# Substitutions in an antibody Fv against a BACON domain-containing protein

The target, from a BACON domain-containing protein of Cyanophyceae: MSDQFTFTVTNDTDLAITELWVSVDDEEWLPFTLSDDGIPSGETATIAWAEYTNDSPCEWYISAVFEDESETDSALFNFCEEPALTIG

The starting Fv, VH and VL: VH: QVQLVQSGAEVKKPGSSVKVSCKASGYKLHGLFISWVRQAPGQGLEYLGYINDVFGETNYNDKFKGRVTITADKSTSTAYMELSSLRSEDTAVYYCARYTEYDNYLEIRVWGQGTMVTVSS VL: DVVMTQSPLSLPVTLGQPASISCRSSQSLVNSNGKNYLYWFQQRPGQSPRRLIYKASNRASGVPDRFSGSGSGTDFTLKISRVEAEDVGVYYCMQSYEDPLTFGQGTKLEIK

In silico complex, binder last:
Amino acid sequence: MSDQFTFTVTNDTDLAITELWVSVDDEEWLPFTLSDDGIPSGETATIAWAEYTNDSPCEWYISAVFEDESETDSALFNFCEEPALTIG
Amino acid sequence: QVQLVQSGAEVKKPGSSVKVSCKASGYKLHGLFISWVRQAPGQGLEYLGYINDVFGETNYNDKFKGRVTITADKSTSTAYMELSSLRSEDTAVYYCARYTEYDNYLEIRVWGQGTMVTVSS
Amino acid sequence: DVVMTQSPLSLPVTLGQPASISCRSSQSLVNSNGKNYLYWFQQRPGQSPRRLIYKASNRASGVPDRFSGSGSGTDFTLKISRVEAEDVGVYYCMQSYEDPLTFGQGTKLEIK
Repeated sequence: MSDQFTFTVTNDTDLAITELWVSVDDEEWLPFTLSDDGIPSGETATIAWAEYTNDSPCEWYISAVFEDESETDSALFNFCEEPALTIG
Repeated sequence: QVQLVQSGAEVKKPGSSVKVSCKASGYKLHGLFISWVRQAPGQGLEYLGYINDVFGETNYNDKFKGRVTITADKSTSTAYMELSSLRSEDTAVYYCARYTEYDNYLEIRVWGQGTMVTVSS
Repeated sequence: DVVMTQSPLSLPVTLGQPASISCRSSQSLVNSNGKNYLYWFQQRPGQSPRRLIYKASNRASGVPDRFSGSGSGTDFTLKISRVEAEDVGVYYCMQSYEDPLTFGQGTKLEIK
């Protein structure tokens, strides 16, 4: 029995995060399924990532889409250190 | 910002087919999650189906079963809706719209400008 | 399919006065988590629909606070506290609880 990998995302912006995407190569992107209506301004959500294993790369590109339909540039994040991401 | 730009108006004869394109712009990092909705003149909105090009998923409203085909081209960030065996009652504005999924439920967010398709003999 | 019924279908309103639009579904739109999968869209003359309210009561980004949504289960209401000239258009409810997605017939709001 294996536990599912989780990490946290803190939204330190004035806009809700409506989509969250991850990529190992900055070319092919996979979405996370967010609960409720995403991640409100100033809040922290816990994201489950079933496909992440001990053999997965540490560094992944992350991108977010906001409620005004704007998007972040891709940014590299290290999930092997502290799995807590802040956007903003 | 994400914008959806659709192909131009079309005039078609009954029995023919139409293919409407929907190009996502301002949008370069993410998958193409597009739903299609139409609006007959002076009438309300009617759902046709959706496509998700990340997982290769499509869904069609059974009312249009066999006549609607929705596809996507990742290389051009463009979705397509093709409606075959056209009838005069298919005259409508056809909208594409980007959706997001929360808790396994779809939420339509951004709409294209619409494409008028007129079916007349 | 879930049938969505709006009333009234035509709604003439004096500027500055409130407006209220009803949407009724043929089945409940609330799931076990208490959320109602009911949405409101605004379509101004000559424009594409615009998202107003998601999950019955939450305003979308950029929507003025004079718009509010309420209701649960099968009965839902969109309210405009003080109608402005820019509010002219057709308002649609939509459900996403059950496939296929379905819309109400629309309510045309006019300034009288």

The site combines strand residues, including Glu19, Trp21 and Val65, with acidic loops that carry Asp36 and Asp37 in one stretch and Glu67 to Asp73 in another. Binder residues are marked VH or VL, unmarked residues belong to the target, and numbering is sequential along each chain. All structures and binding effects here are predicted by computation, not measured in a laboratory.

## VH Leu29Ile

What happens when this CDR-H1 side chain branches closer to the backbone?

Prediction: VH Leu29Ile is neutral, so the parent sequence, the best design so far, stays. Both residues make a backbone hydrogen bond to Trp29 and lie against Trp29, Asp73 and Ser74. Isoleucine also reaches Ser63, to no evident advantage.

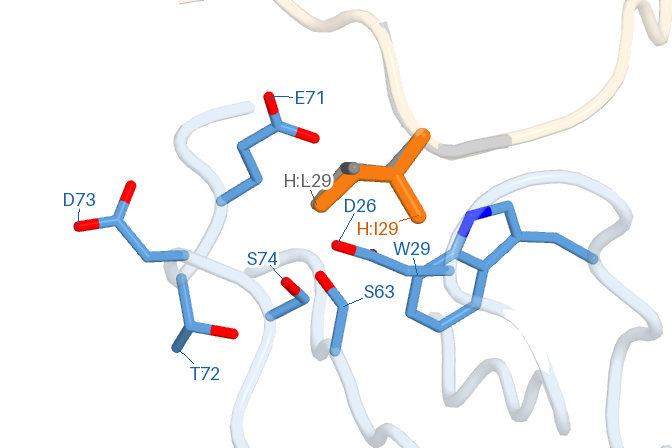
VH Leu29Ile near Trp29, Ser63 and Asp73, with the old side chain gray, the new one orange and target residues blue. Only one of the repeated predictions is pictured each time, with dashes for its possible hydrogen bonds; the discussion ignores those that don't recur across predictions.

## VH His30Arg and VH Tyr102Phe

How does a positive charge in CDR-H1 combine with losing a hydroxyl in CDR-H3?

Prediction: The pair is beneficial and enters the parent sequence. VH Arg30 stays against Trp21 and trades histidine's hydrogen bonds to Ser63 and Glu71 for a salt bridge with Glu71. VH Phe102 loses a hydrogen bond to the Thr18 backbone, but still touches Thr18, Leu34 and Asp36 and adds Asp37 and Gly38. Either substitution could account for the gain.

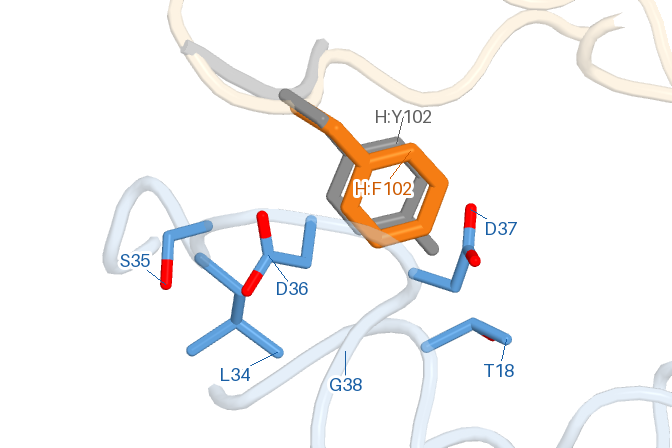
VH Tyr102Phe beside Thr18 and the loop from Leu34 to Gly38.

## VH Arg30Trp and VH Arg98Tyr

Can aromatic rings take the place of these arginines?

Prediction: Together they are strongly deleterious. In the parent sequence, VH Arg30 forms a salt bridge with Glu71 and VH Arg98 with Glu19. The variant cannot be placed reliably on the target, plausibly because neutral rings leave those carboxylates unpaired.

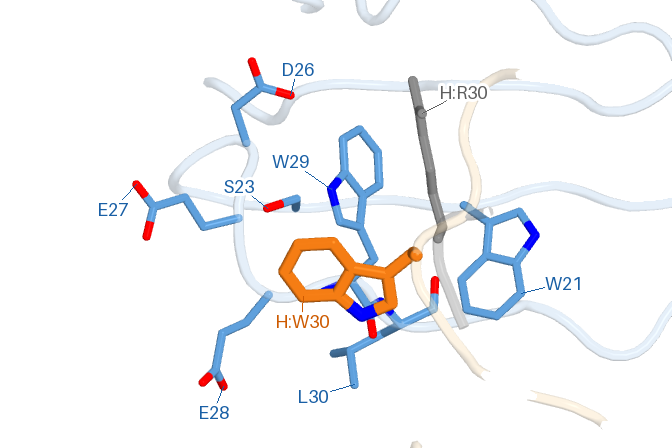
VH Arg30Trp overlaid on the parent's pose, near Trp21, Asp26 and Trp29.

## VH Arg98Gln

What does a polar, uncharged side chain do at the base of CDR-H3?

Prediction: VH Arg98Gln is strongly deleterious. Glutamine can donate hydrogen bonds but cannot replace the salt bridge to Glu19, and no dependable binding arrangement emerges. This single substitution suggests that the charge pair matters.

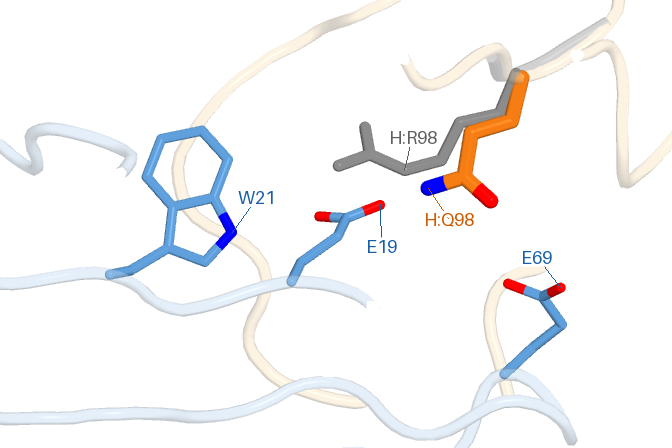
VH Arg98Gln overlaid on the parent's pose, with Glu19, Trp21 and Glu69.

## VH Lys28Asn

How does CDR-H1 respond when lysine gives way to a short amide?

Prediction: The effect is strongly deleterious. VH Lys28 hydrogen-bonds to Glu71 through its backbone, whereas asparagine only grazes Asn54 and Pro57, outside the site. VH Arg30 also loses its salt bridge to Glu71, which suggests that the loop has been displaced.

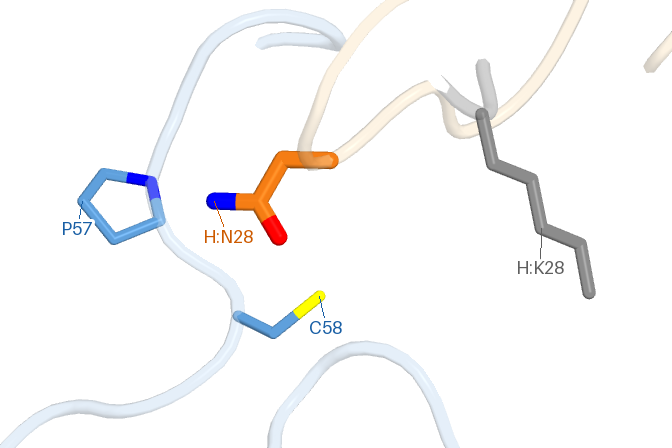
VH Lys28Asn near Pro57 and Cys58, with the parent overlaid on the variant's pose.

## VH Gly31Glu

What follows from adding an acidic side chain at this CDR-H1 glycine?

Prediction: VH Gly31Glu is deleterious. Glycine scarcely meets Trp21, while glutamate rests against Trp21 and Trp29 and hydrogen-bonds to the Trp29 backbone. However, the salt bridge from VH Arg30 to Glu71 disappears. Extra bulk and negative charge beside an acidic surface may cost more than the new contacts return.

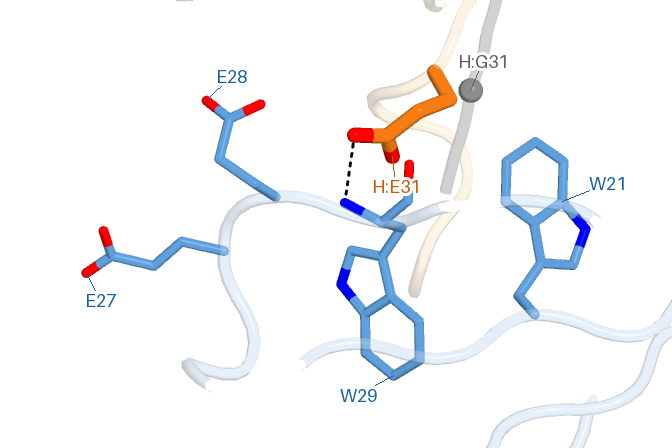
VH Gly31Glu beside Trp21, Glu27, Glu28 and Trp29.

## VH Asp103Glu

Does lengthening an acidic side chain in CDR-H3 make a difference?

Prediction: This substitution is beneficial and is carried forward. Aspartate sits close to the like charge of Asp36. Glutamate keeps the backbone-to-backbone hydrogen bond with Leu34 and bonds to Asp36 through its own backbone, without that close approach of charges, so its length probably eases repulsion. Elsewhere, VH Asn104 gains a backbone hydrogen bond to Asp36 and VH Lys28 a salt bridge to Asp26, while VH Phe102 exchanges Leu34, Asp37 and Gly38 for Ser35.

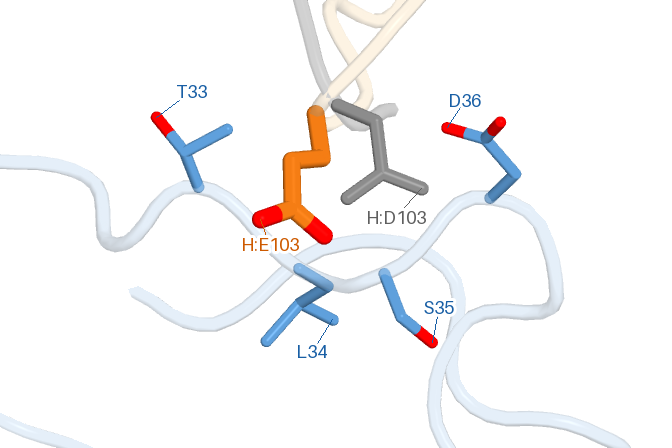
VH Asp103Glu alongside Thr33, Leu34, Ser35 and Asp36.

## VH Glu103Arg and VH Tyr105Phe

What if that charge is reversed and a nearby tyrosine loses its hydroxyl?

Prediction: The combination is strongly deleterious. In the parent sequence, VH Glu103 makes backbone hydrogen bonds to Leu34 and Asp36, and VH Tyr105 leans on Asp36. The variant's placement is too uncertain for contacts to explain the loss or assign it to either substitution.

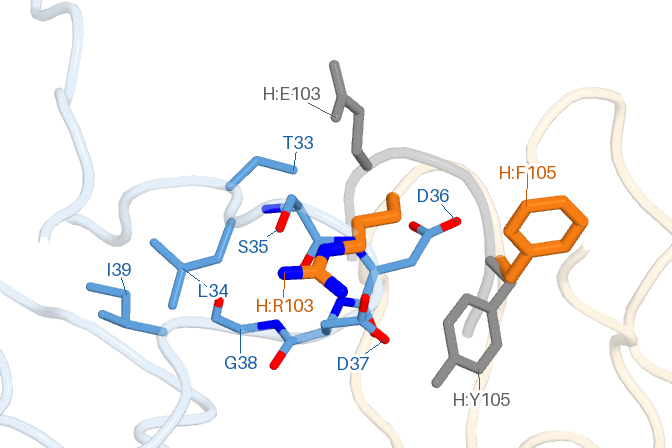
VH Glu103Arg and VH Tyr105Phe overlaid on the parent's pose, near Leu34, Asp36 and Asp37.

## VL Lys35Ile

How does a hydrophobic residue fare at this CDR-L1 position?

Prediction: Isoleucine is strongly deleterious. VL Lys35 lies against Asp36 and forms a salt bridge with Asp37, while the variant has no well-defined fit. A hydrocarbon side chain presumably offers too little to these carboxylates.

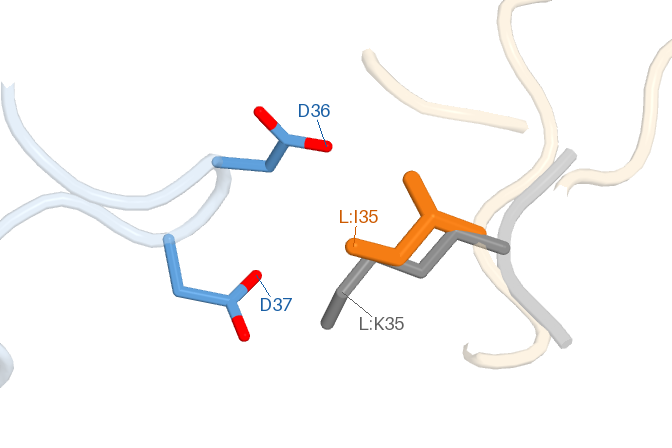
VL Lys35Ile overlaid on the parent's pose, with Asp36 and Asp37.

## VH Arg30Glu

What does a charge reversal do in CDR-H1?

Prediction: VH Arg30Glu is strongly deleterious. Arginine touches Trp21, hydrogen-bonds to Ser63 and pairs with Glu71. Glutamate holds no consistent contact, the Fv shifts, and VH Lys28 loses its salt bridge to Asp26. Repulsion from the acidic site is a likely cause.

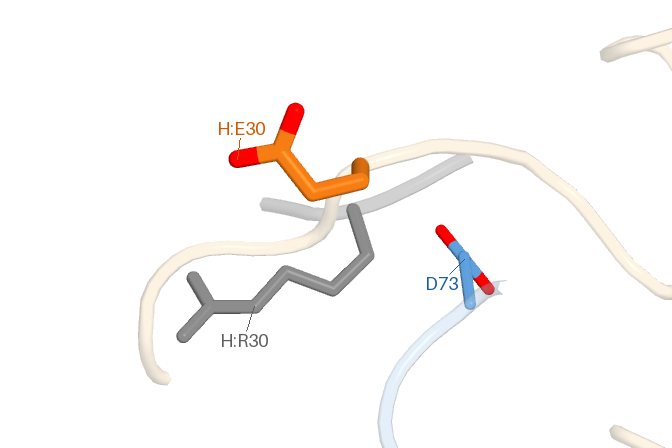
VH Arg30Glu near Asp73, with the parent overlaid on the variant's pose.

## VH Arg109Lys

Are arginine and lysine interchangeable here in CDR-H3?

Prediction: The exchange is strongly deleterious. Arginine contacts Thr18, forms a salt bridge with Glu69 and hydrogen-bonds to the Glu67 backbone. With lysine, the complex cannot be modelled with confidence. Since the charge is unchanged, the reach and hydrogen-bonding geometry of the guanidinium group appear to matter.

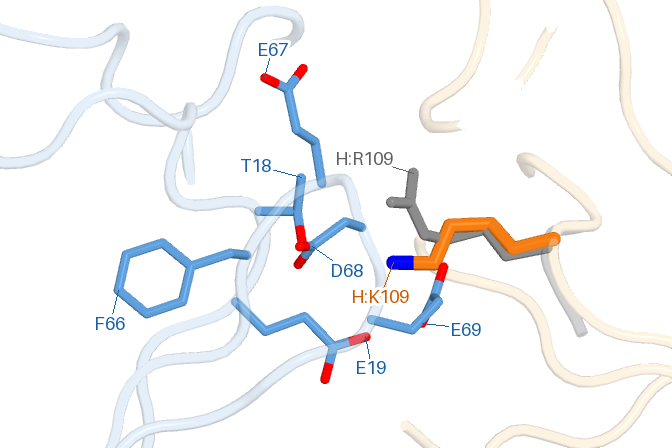
VH Arg109Lys overlaid on the parent's pose, near Thr18, Glu67 and Glu69.

## VH Gly31Ala

What does a single methyl group do at the CDR-H1 glycine?

Prediction: Alanine is neutral and is not kept. It settles against Trp21, which glycine only brushes, and VH Lys28 and VH Leu29 gain packing. In return, VH Lys28 loses its salt bridge to Asp26, and VH Arg30 parts from Trp21 and Glu71. The gains and losses seem to cancel.

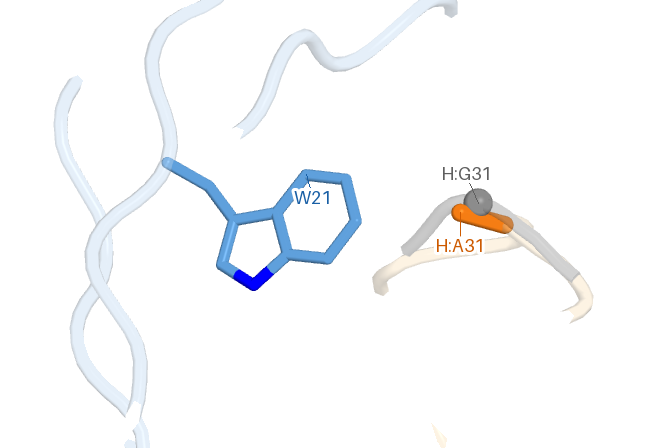
VH Gly31Ala next to Trp21.

## VH Leu29Tyr

How does a large aromatic side chain compare with leucine in CDR-H1?

Prediction: VH Leu29Tyr is beneficial and joins the parent sequence. Leucine by now only skims Trp29, whereas tyrosine spreads across Trp29, Ser63 and Glu71 through Ser74. Its ring probably fills space that leucine and isoleucine leave open. VH Arg30 also gains contact with Val65 and engages Glu69 through a salt bridge and a hydrogen bond to its backbone, although VH Lys28 loses Asp26.

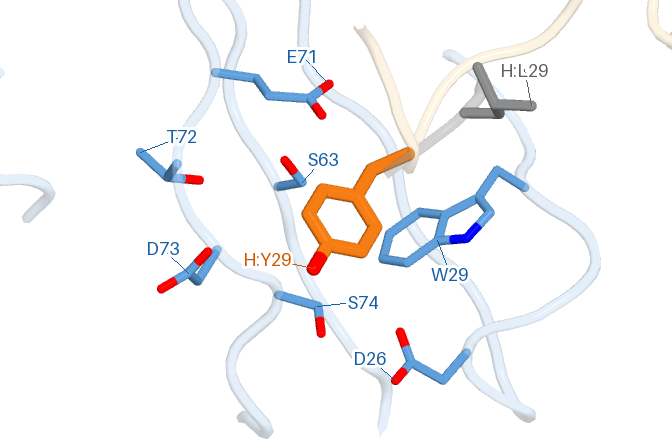
VH Leu29Tyr among Trp29, Ser63 and Glu71 through Ser74.

## VH Arg30Pro

What happens when a rigid proline follows the new tyrosine?

Prediction: Proline is deleterious. It touches only Trp29, giving up arginine's packing against Trp21 and Val65 and its salt bridges to Glu69 and Glu71. VH Tyr29 also loses Thr72 and Asp73. New contacts from CDR-H3 to Asp36 and Thr18 apparently do not compensate.

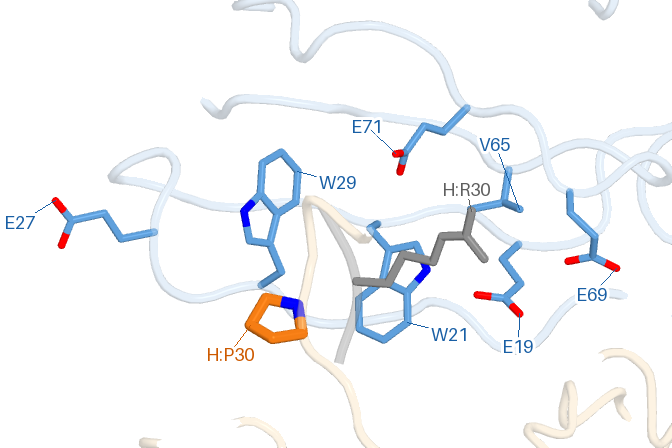
VH Arg30Pro with Trp21, Trp29, Val65, Glu69 and Glu71.

## VH Tyr105His

Does a smaller, more polar ring change matters in CDR-H3?

Prediction: The variant is neutral, and tyrosine stays. Both rings rest against Asp36, and histidine adds a hydrogen bond to it. That bond may bring little because it replaces bonds to water.

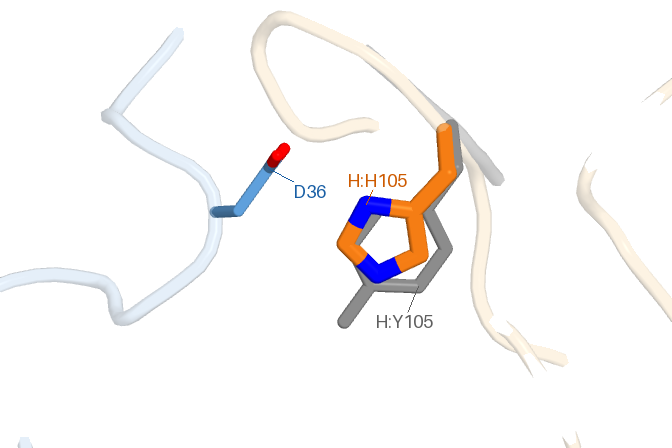
VH Tyr105His beside Asp36.

## VH Arg30His and VH Phe102Leu

What results from restoring histidine in CDR-H1 while placing leucine in CDR-H3?

Prediction: This pairing is strongly deleterious. VH His30 still touches Trp21 and Val65 but lacks arginine's salt bridges to Glu69 and Glu71. VH Leu102 retains only Asp36, losing Thr18, Leu34 and Ser35. Lost charge pairing and lost packing could both contribute.

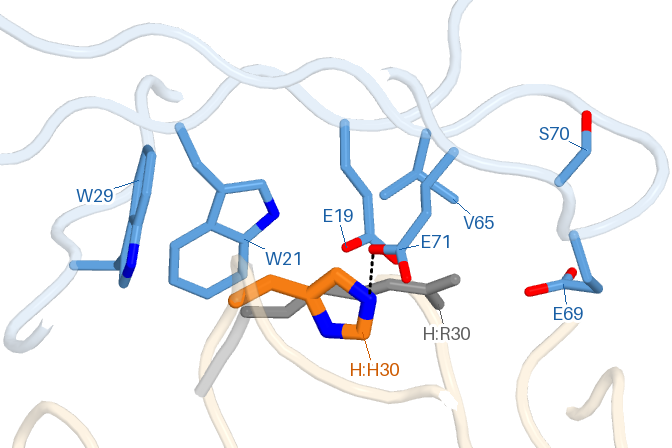
VH Arg30His near Trp21, Val65, Glu69 and Glu71.

## VH Arg30Gly and VH Phe33Met

What if CDR-H1 sheds one side chain and swaps a ring for a flexible thioether?

Prediction: The two substitutions together are deleterious. VH Met33 meets Trp21 as phenylalanine does, but VH Gly30 keeps none of arginine's contacts. VH Lys28 takes over the salt bridge to Glu71, and VH Tyr29 gains Trp21 and a hydrogen bond to Ser63 while leaving Thr72 through Ser74. The contacts implicate the missing arginine, though methionine may share the cost.

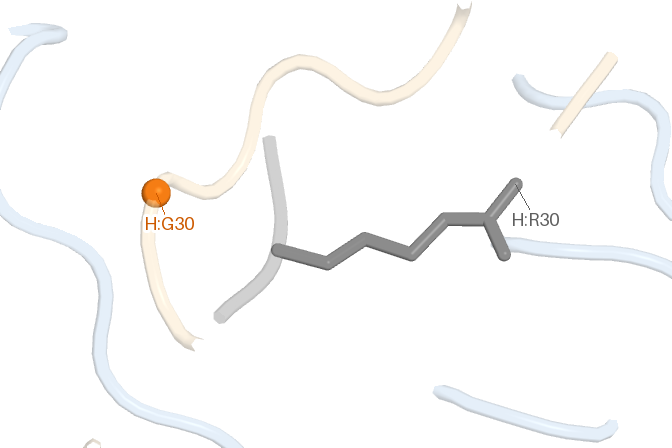
VH Arg30Gly, with the parent overlaid on the variant's pose and no target residue near enough to draw.

## VH Phe102Tyr

What does returning the hydroxyl to this CDR-H3 ring do?

Prediction: The reversal is neutral, so phenylalanine remains. Tyrosine keeps Thr18, Ser35 and Asp36 and loses Leu34. Either ring seems to serve, which suggests that VH His30Arg supplies most of the earlier paired gain, although the surrounding sequence now differs.

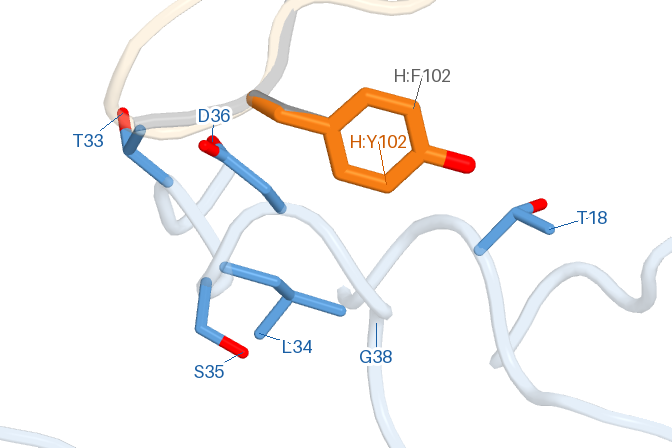
VH Phe102Tyr beside Thr18, Leu34, Ser35 and Asp36.

## The final design and what the target favors

The best design carries VH Leu29Tyr, VH His30Arg, VH Tyr102Phe and VH Asp103Glu. Together they are predicted to be strongly beneficial relative to the start, and the interface is modelled with confidence.

Its sequence: VH: QVQLVQSGAEVKKPGSSVKVSCKASGYKYRGLFISWVRQAPGQGLEYLGYINDVFGETNYNDKFKGRVTITADKSTSTAYMELSSLRSEDTAVYYCARYTEFENYLEIRVWGQGTMVTVSS VL: DVVMTQSPLSLPVTLGQPASISCRSSQSLVNSNGKNYLYWFQQRPGQSPRRLIYKASNRASGVPDRFSGSGSGTDFTLKISRVEAEDVGVYYCMQSYEDPLTFGQGTKLEIK

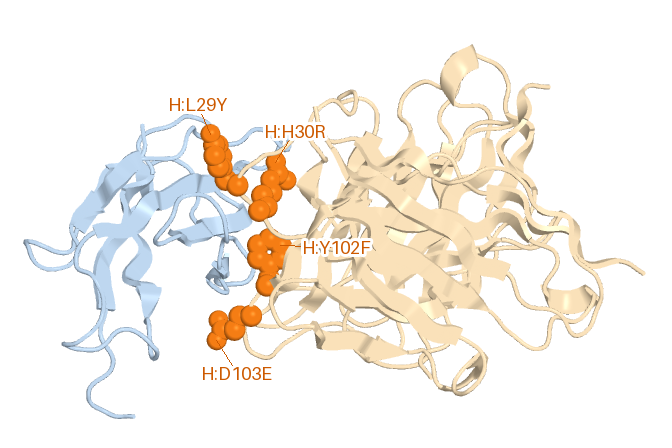
The final complex, with the target pale blue, the binder pale orange and side chains that differ from the start as orange spheres.

The predictions favor positive side chains placed against particular carboxylates: VH Arg30 at Glu69 and Glu71, VH Arg98 at Glu19, VH Arg109 at Glu69 and VL Lys35 at Asp37. They also favor keeping VH Lys28, although its backbone contact does not explain why. Aromatic rings supply packing, with tyrosine at VH 29 and either phenylalanine or tyrosine at VH 102. At VH 103, near Asp36, glutamate is preferred to aspartate, while alanine at VH 31 and histidine at VH 105 are tolerated.

The predictions disfavor replacing any of those basic residues, even with lysine at VH 109, and introducing glutamate at VH 30 or VH 31. Added positive charge is no guarantee either, as the variant with VH Arg103 and VH Phe105 shows. This acidic surface appears to reward a charge when its position and shape fit a specific partner.